Researcher: The target is an SH3 domain-containing protein from Chryseobacterium: MKYIYPKESNTNFIIQDSDGFTNLRKEKNSSSQILQKINTGEQVEVLDQNGDWWLVVSKEGKKGYVHKSRIKSE

The starting binder is a nanobody: QVQLQESGGGLVEAGGSLRLSCLGSGLSFDLFYRGWFRQAPGKEREFVASIFPNFSFLNYADSVKGRFTISRDNAKNTVYLQMSSLKPEDTAVYYCAGLDINGREVWGQGTQVTVSS

In silico complex, binder last:
């Protein structure tokens, strides 16, 4: 059994947005469907860091895109 | 095909404890996310707790923090929800869910938890 994303990453990714939340989007742009809001301070799992829009999974298990400017590594 | 089966529900008095289990079968090792959700009659399904593969990513809804604990036993392909200090408002059908890397959701059929006062 394989997991596709790296298991050994020690980097935690946290949402940080001055509005208190960011939108999780269906596509890699700011006009696509909003799947949910993710509050500042919530951890996300980052699956792909290709380009400016990163593919993430929320604590509720929703997969979508967040602009990298709203993601802080710790 | 991946299948999830919940167990461990039942009737319990307020203040009591239950442990729910979510057994995976089939290709359930492809699921990197496991979560618990619940739905009370007339209400929308709500998030309860989730676990990602590296166990450092445990998440809880505010309403259950400090009372519920999610854990995983990889050898048994089972995710647990230990529920303590149960309240009547915890009464619901509890569902286990998983997510594969492509974003496909897998859901169990649910297990009833009833907390009497």
């Amino acid at each position: 059994m394989k997991y596709i994303y790296p298991k050994e990453s020690n980097t935690n990714f946290i949402i940080q947005d001055s509005d208190g939340f960011t939108n999780l989007r269906k596509e890699k742009n700011s006009s696509s469907q909003i799947l949910q809001k993710i509050n500042t301070g919530e951890q996300v799992e980052v699956l792909d860091q290709n380009g400016d829009w990163w593919l993430v999974v929320s604590k509720e298990g929703k997969k979508g895109y967040v602009h990298k400017s709203r993601i802080k590594s710790e | 095909q991946v299948q999830l089966q919940e167990s461990g529900g039942g009737l319990v008095e307020a203040g009591g404890s239950l442990r729910l289990s979510c057994l995976g079968s089939g290709l359930s090792f492809d699921l990197f996310y496991r979560g618990w959700f619940r739905q009370a009659p007339g209400k929308e399904r709500e998030f309860v707790a989730s676990i990602f593969p590296n166990f450092s990513f445990l998440n809880y809804a505010d309403s259950v923090k400090g009372r519920f604990t999610i854990s995983r036993d990889n050898a048994k392909n089972t995710v647990y929800l230990q529920m303590s200090s149960l309240k009547p408002e915890d009464t619901a059908v509890y569902y286990c869910a998983g997510l594969d890397i492509n974003g496909r959701e897998v859901w169990g059929q649910g297990t009833q938890v009833t907390v009497s006062s």

Numbering runs sequentially along each chain, not by an antibody scheme. Where does the binder sit?

Modeller: On strands carrying the target's E45, L47 and V57, and on nearby loops carrying Y3, Y5, K59 and E60. All three binder CDR loops take part, along with framework F47. Every structure and effect on binding here comes from computation rather than experiment. Each mutant is compared with the reference, the best design so far.

Researcher: Rank N59D with G103I against the starting design. Which binds more strongly?

Modeller: The starting design, by prediction. Its N59 in CDR2 rests against target K59, and G103 in CDR3 grazes target K63. Aspartate might seem suited to a lysine neighbour, but the mutant has no reliable pose to show which mutation hurts.

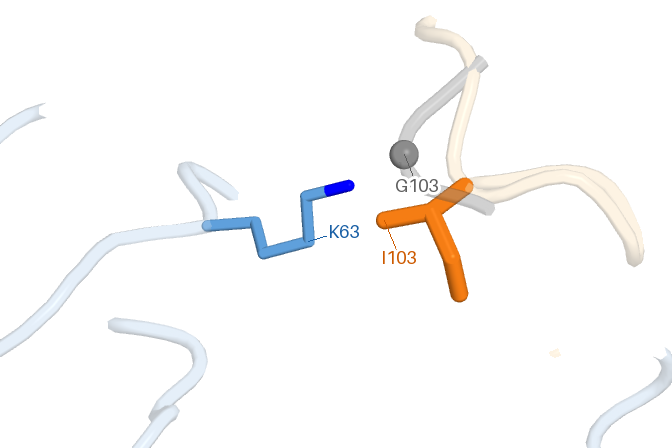
G103I near target K63, with the old residue gray, the new one orange and the target blue. The close-ups each come from a single predicted structure, whose polar contacts are dashed; the discussion ignores those that don't recur across predictions.

Researcher: With F32A and Y33L in CDR1, would the complex be more or less stable?

Modeller: Less stable, in the model. Binder F32 lies against target Y3, Y5, L47 and V57, while Y33 covers target K59 to G61 and hydrogen-bonds to the K59 backbone. The mutant cannot be placed confidently, and the loss of either ring could be responsible.

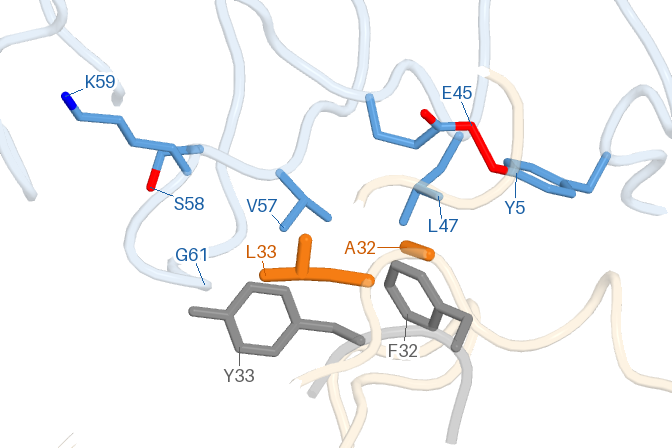
F32A and Y33L with target Y5, L47, V57, K59 and G61.

Researcher: N54R with F55N in CDR2 would impair recognition. True?

Modeller: Not true; predicted recognition improves greatly, and this becomes the reference. Binder N54 only brushes target K7, whereas R54 lies against target E45 and forms a salt bridge. Position 55 has no steady contact before or after. Binder Y33 gains contact with target V57 and a bond to the G61 backbone, and framework F37 meets target E60, though P53 leaves target Y5. The new charge pair is a plausible cause, but neither mutation is isolated.

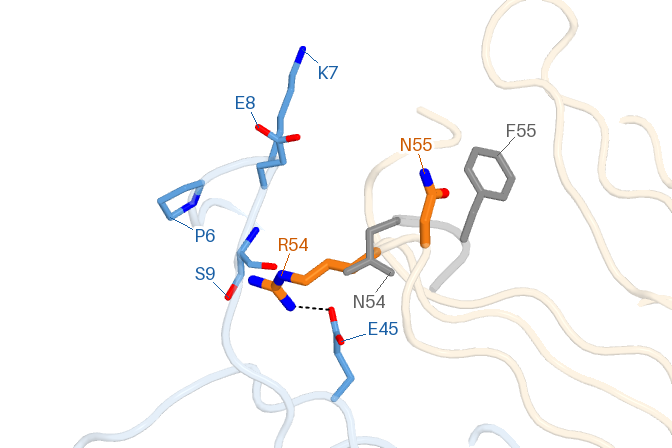
N54R and F55N beside target K7, S9 and E45.

Researcher: Is the binder improved by S56G with L99V?

Modeller: It appears so in the prediction, and both carry forward. Position 56 in CDR2 makes no lasting contact either way, and the smaller V99 in CDR3 still touches target V57. The pose shifts: binder F29 reaches target Y5, F32 reaches target P6, and R54 bonds to the target's V46 backbone. Binder F52 leaves target V57, and E105 loses its salt bridge to target K62. The benefit may come from this resettling.

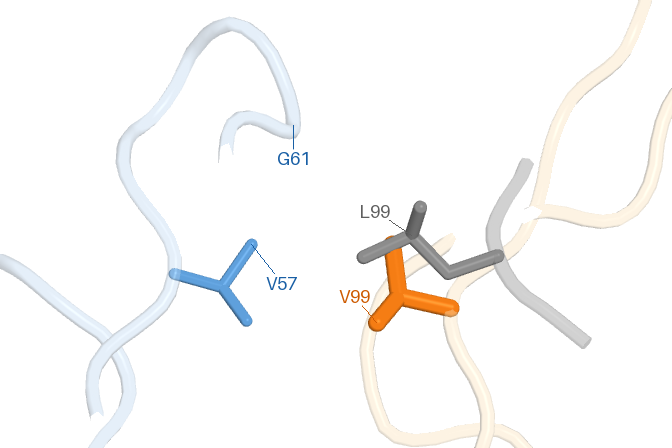
L99V beside target V57 and G61.

Researcher: Which binds more strongly, N55S or the reference?

Modeller: The reference is predicted to. There, binder N55 hydrogen-bonds to target N12 and Q43. Serine bonds to target E45 instead, and binder R54 loses its salt bridge, although R72 gains one with target E8. The longer amide probably reaches partners that serine cannot, leaving E45 to the arginine.

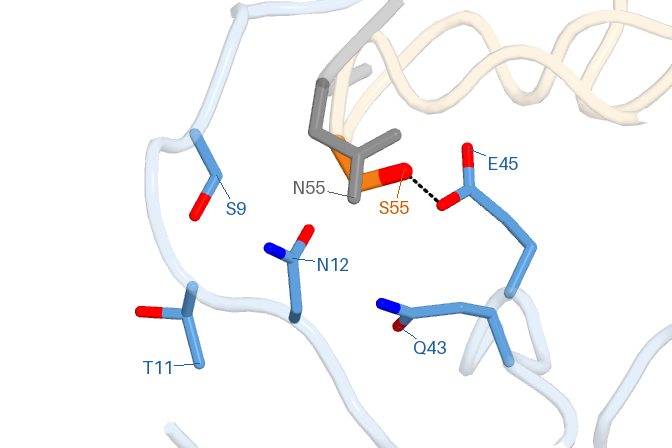
N55S with target N12, Q43 and E45.

Researcher: Would Y33F with F52S make the complex more or less stable?

Modeller: Far less stable, as modelled. Phenylalanine lacks the hydroxyl that binder Y33 offers the target backbone at K59 and G61. Serine removes the CDR2 ring that spans target Q43, V44, E45, S58 and K59. No dependable pose emerges, and either loss could matter.

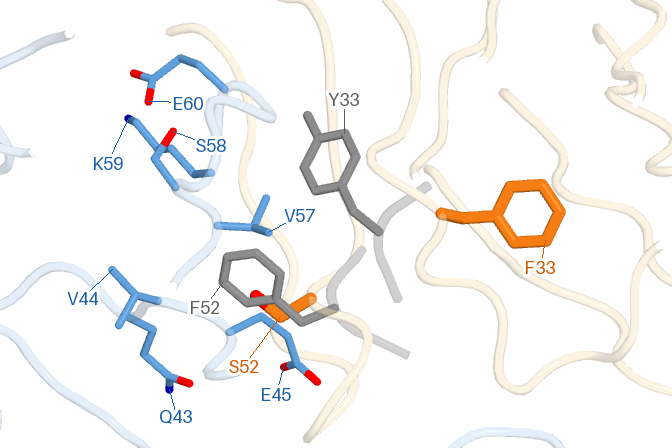
Y33F and F52S laid onto the reference pose, near target Q43, E45, V57 and K59.

Researcher: Y33H alone would impair recognition. True?

Modeller: True, according to the prediction. Histidine keeps the hydrogen bonds to the target backbone at K59 and G61 and still touches V57 and G61, but no longer packs against K59 and E60. That suggests tyrosine's larger ring matters alongside its bonding.

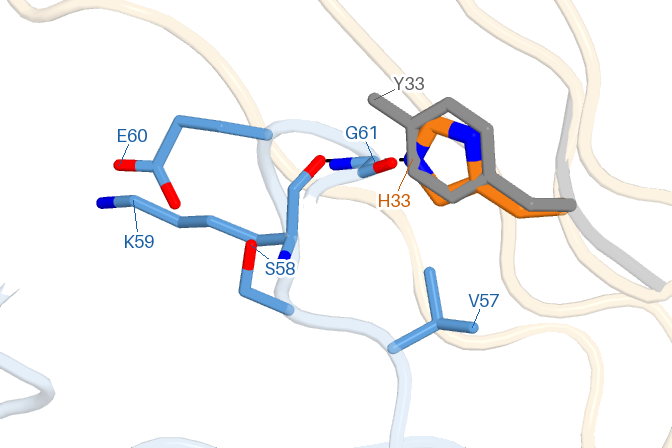
Y33H against target V57 through G61.

Researcher: Does Y33K improve the binder?

Modeller: It appears not; computed binding worsens sharply, with no trustworthy pose. A flexible, charged chain is probably a poor substitute for a flat ring across the target's K59 to G61 turn, even with acidic E60 nearby.

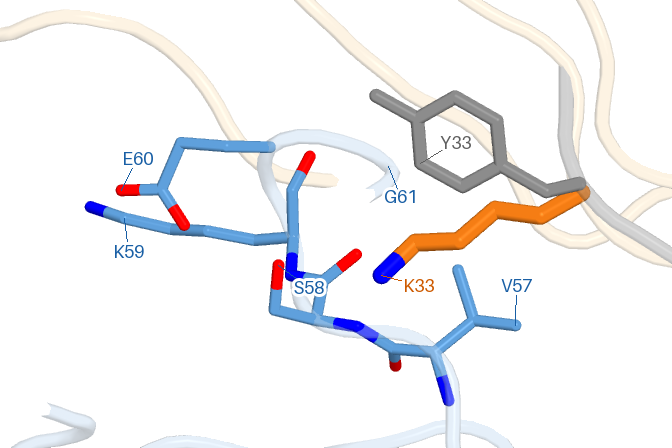
Y33K laid onto the reference pose beside target K59, E60 and G61.

Researcher: How does L31F with R54T rank against the reference?

Modeller: The reference is expected to bind more strongly. Binder L31 in CDR1 skims target P6, and phenylalanine finds no steady partner. T54 hydrogen-bonds to target E45, but gives up the salt bridge and the bonds to the target's S9 and V46 backbones. Losing arginine's reach and charge seems the likelier cause.

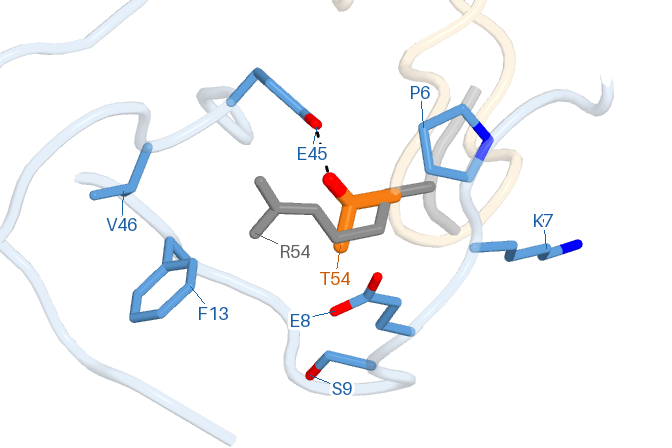
R54T with target S9, E45 and V46.

Researcher: If F52V and F57W went into CDR2, what would happen to the complex's stability?

Modeller: It is predicted to fall steeply. Valine probably cannot cover the broad patch under binder F52, while tryptophan adds bulk where F57 meets target Q43. The mutant's placement is too uncertain to tell these effects apart.

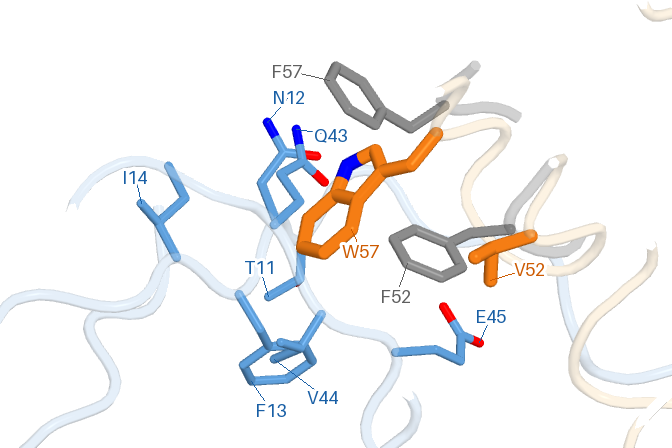
F52V and F57W laid onto the reference pose, near target N12, Q43, V44 and E45.

Researcher: R54E with G103Y would impair recognition. True?

Modeller: True, and severely in the model. Binder E54 puts a negative charge beside target E45, where arginine makes a salt bridge. Y103 gains contact with target L47, L55 and K63, but the pose shifts and binder F29 and F32 leave target Y5 and P6. Repulsion plausibly outweighs the added packing.

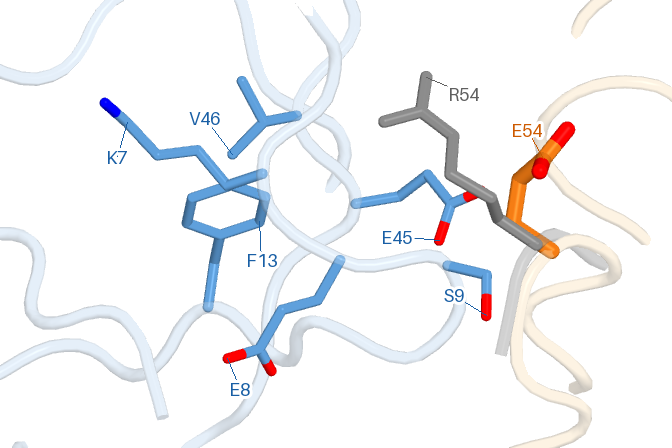
R54E beside target S9, F13, E45 and V46.

Researcher: Is L31K with R54Y an improvement?

Modeller: It appears not; predicted binding worsens. Binder K31 has no stable contact. Y54 lies against target Y5, E45 and L47 but cannot form a salt bridge, and in the shifted pose binder Y33 loses target V57. Aromatic packing seems not to replace the positive charge here.

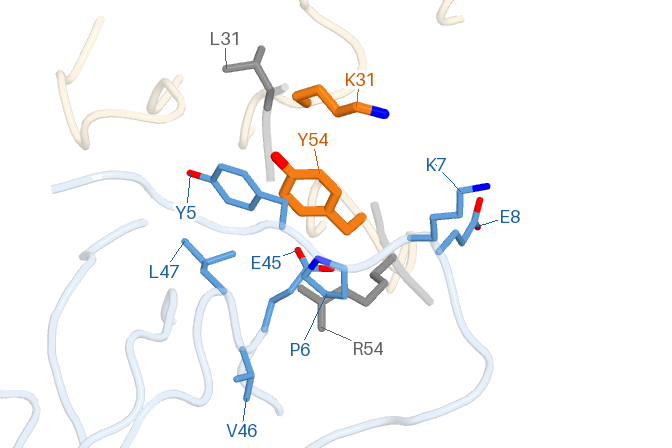
L31K and R54Y with target Y5, P6, E45 and L47.

Researcher: Rank L27F with Y33E against the reference.

Modeller: The reference is far stronger in the prediction. Binder L27 in CDR1 touches target Y3, and without a credible mutant pose, phenylalanine's fit is unknown. Glutamate at 33 removes the ring and would bring negative charge near target E60, making it the likelier culprit.

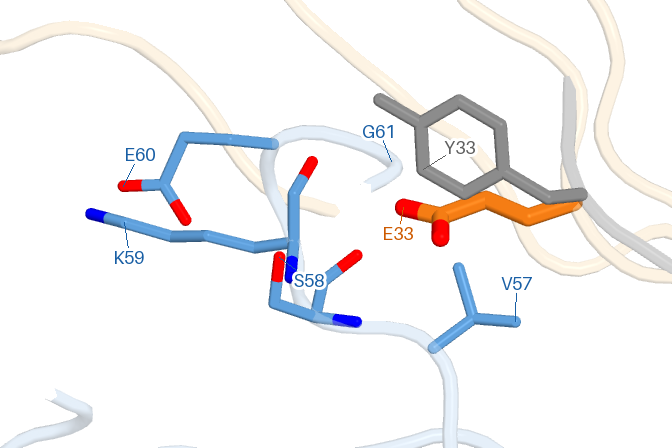
Y33E laid onto the reference pose beside target V57 through G61.

Researcher: Would F29S leave the complex more or less stable?

Modeller: More stable, as computed, so it becomes the reference. Binder F29 in CDR1 leans on target Y3 and Y5, while the small, polar serine makes no lasting contact. The contacts do not explain this gain.

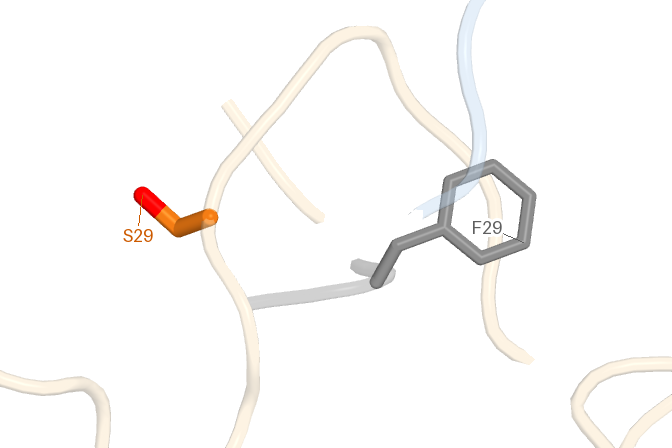
F29S with the old binder laid onto the new pose and no target residue close enough to draw.

Researcher: F57G with V99E would impair recognition. True?

Modeller: True, by prediction. Glycine leaves only a glancing contact where binder F57 rests on target Q43. E99 gives up target V57 and scarcely reaches K62 or K63, and binder Y33 loses its bond to target G61. Both mutations remove nonpolar packing, which may account for the decline.

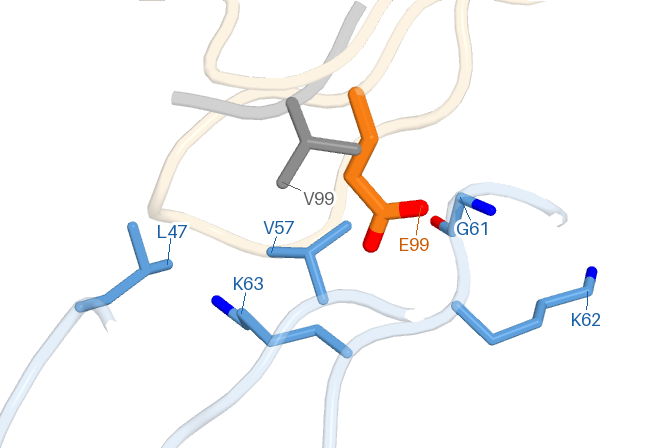
V99E near target V57, G61, K62 and K63.

Researcher: Is the binder improved by D30Y with F32A?

Modeller: The prediction says so, and both CDR1 mutations carry forward. Binder D30 touches target Y5 and P6, whereas Y30 settles against target Y3. A32 gives up the packing on target P6 and L47. Binder R54 also exchanges its bond to the target's S9 backbone for one to T11. The tyrosine pairing may help, but neither mutation can be credited alone. The F32 ring is evidently dispensable in this setting.

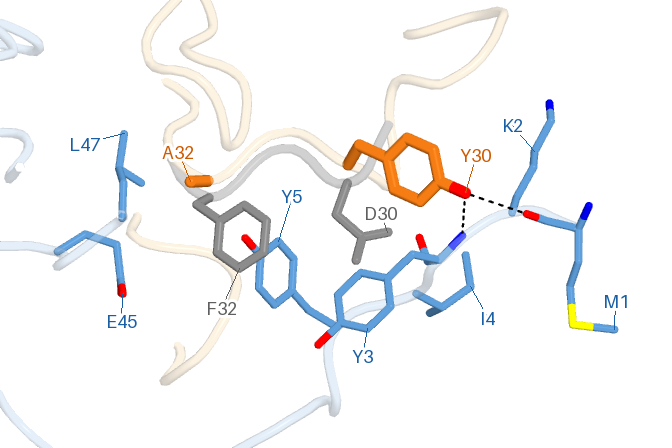
D30Y and F32A with target Y3, Y5, E45 and L47.

Researcher: Which is stronger, F52P with N55P or the reference?

Modeller: The reference, by a wide predicted margin. The prolines remove the ring lying on target Q43 to E45 and the amide bonding to target N12 and Q43. They may also distort CDR2, though there is no convincing pose to show it.

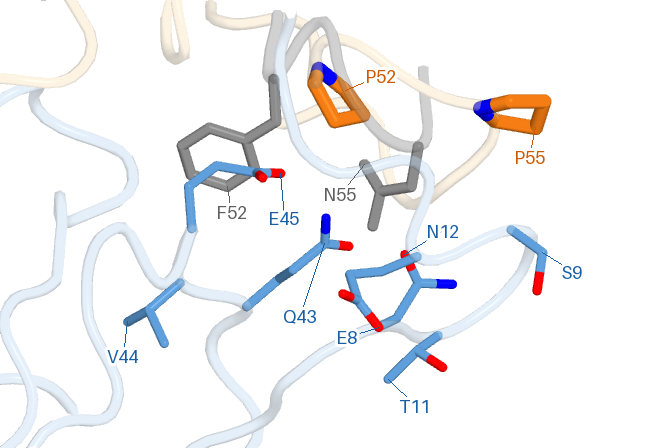
F52P and N55P near target N12, Q43, V44 and E45.

Researcher: With N59A, would the complex be more or less stable?

Modeller: About equally stable in the model, so the reference stays. Alanine touches target K59 as asparagine does, suggesting that the amide adds little there.

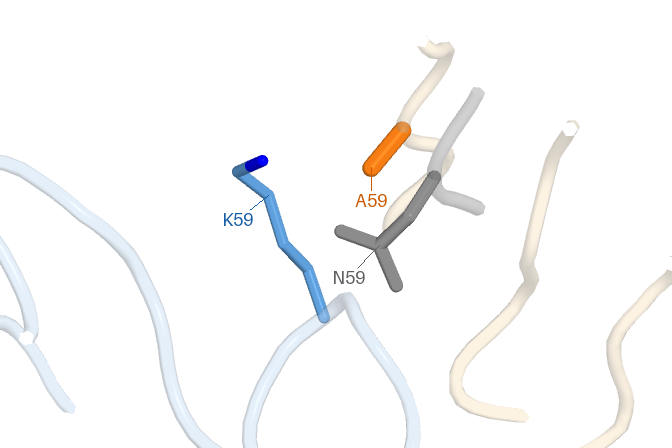
N59A beside target K59.

Researcher: S29G would impair recognition. True?

Modeller: Not true; predicted recognition holds steady, and the reference keeps serine. Binder S29 only grazes target Y5 and glycine has no regular contact, so there seems little to lose.

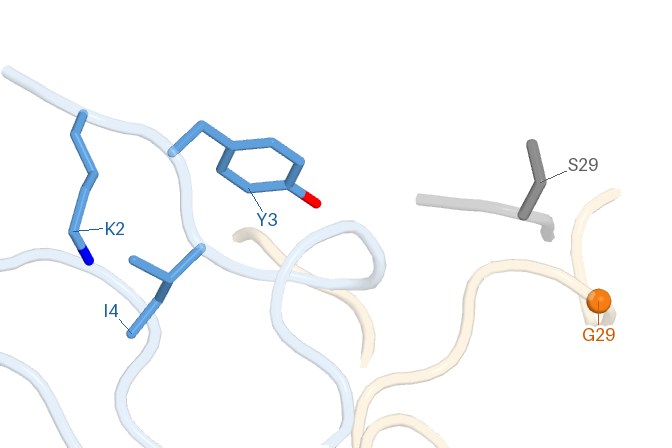
S29G near target K2, Y3 and I4.

Researcher: Which design is best overall?

Modeller: The one carrying F29S, D30Y, F32A, N54R, F55N, S56G and L99V. Its modelled interface is confident, and it is predicted to bind far better than the start: QVQLQESGGGLVEAGGSLRLSCLGSGLSSYLAYRGWFRQAPGKEREFVASIFPRNGFLNYADSVKGRFTISRDNAKNTVYLQMSSLKPEDTAVYYCAGVDINGREVWGQGTQVTVSS

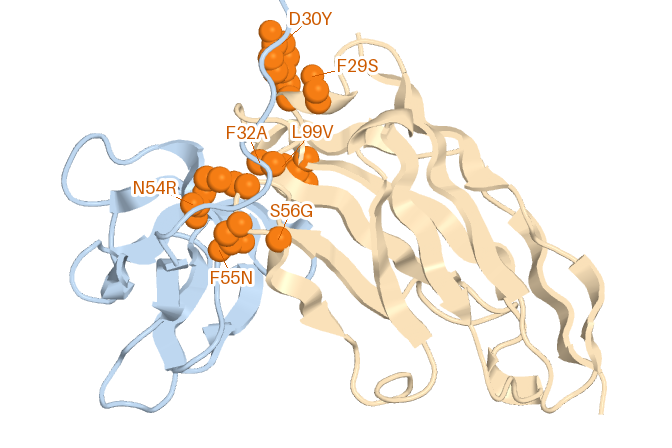
The final complex, with the target pale blue, the binder pale orange and side chains that differ from the start as orange spheres.

Researcher: What does this target want from a binder?

Modeller: The predictions favor tyrosine at binder position 33, covering target V57 and K59 to G61 while bonding to the backbone. In CDR2 they favor phenylalanine at 52 across target Q43 to E45, arginine at 54 pairing with target E45, and asparagine at 55 bonding to target N12 and Q43. Single mutations support 33 and 55, whereas the case for 52 and 54 rests on paired ones.

Around that core, the favored design sets Y30 on target Y3, F57 on target Q43 and V99 on target V57, with binder F37, F47 and S50 meeting the target's K59 and E60 loop. Small residues suit binder position 29, and alanine is tolerated at 59 and, alongside Y30, at 32. The predictions argue against charged chains or a smaller ring at 33, acid at 54 or 99, and stripping CDR2 of its ring at 52 or its amide at 55.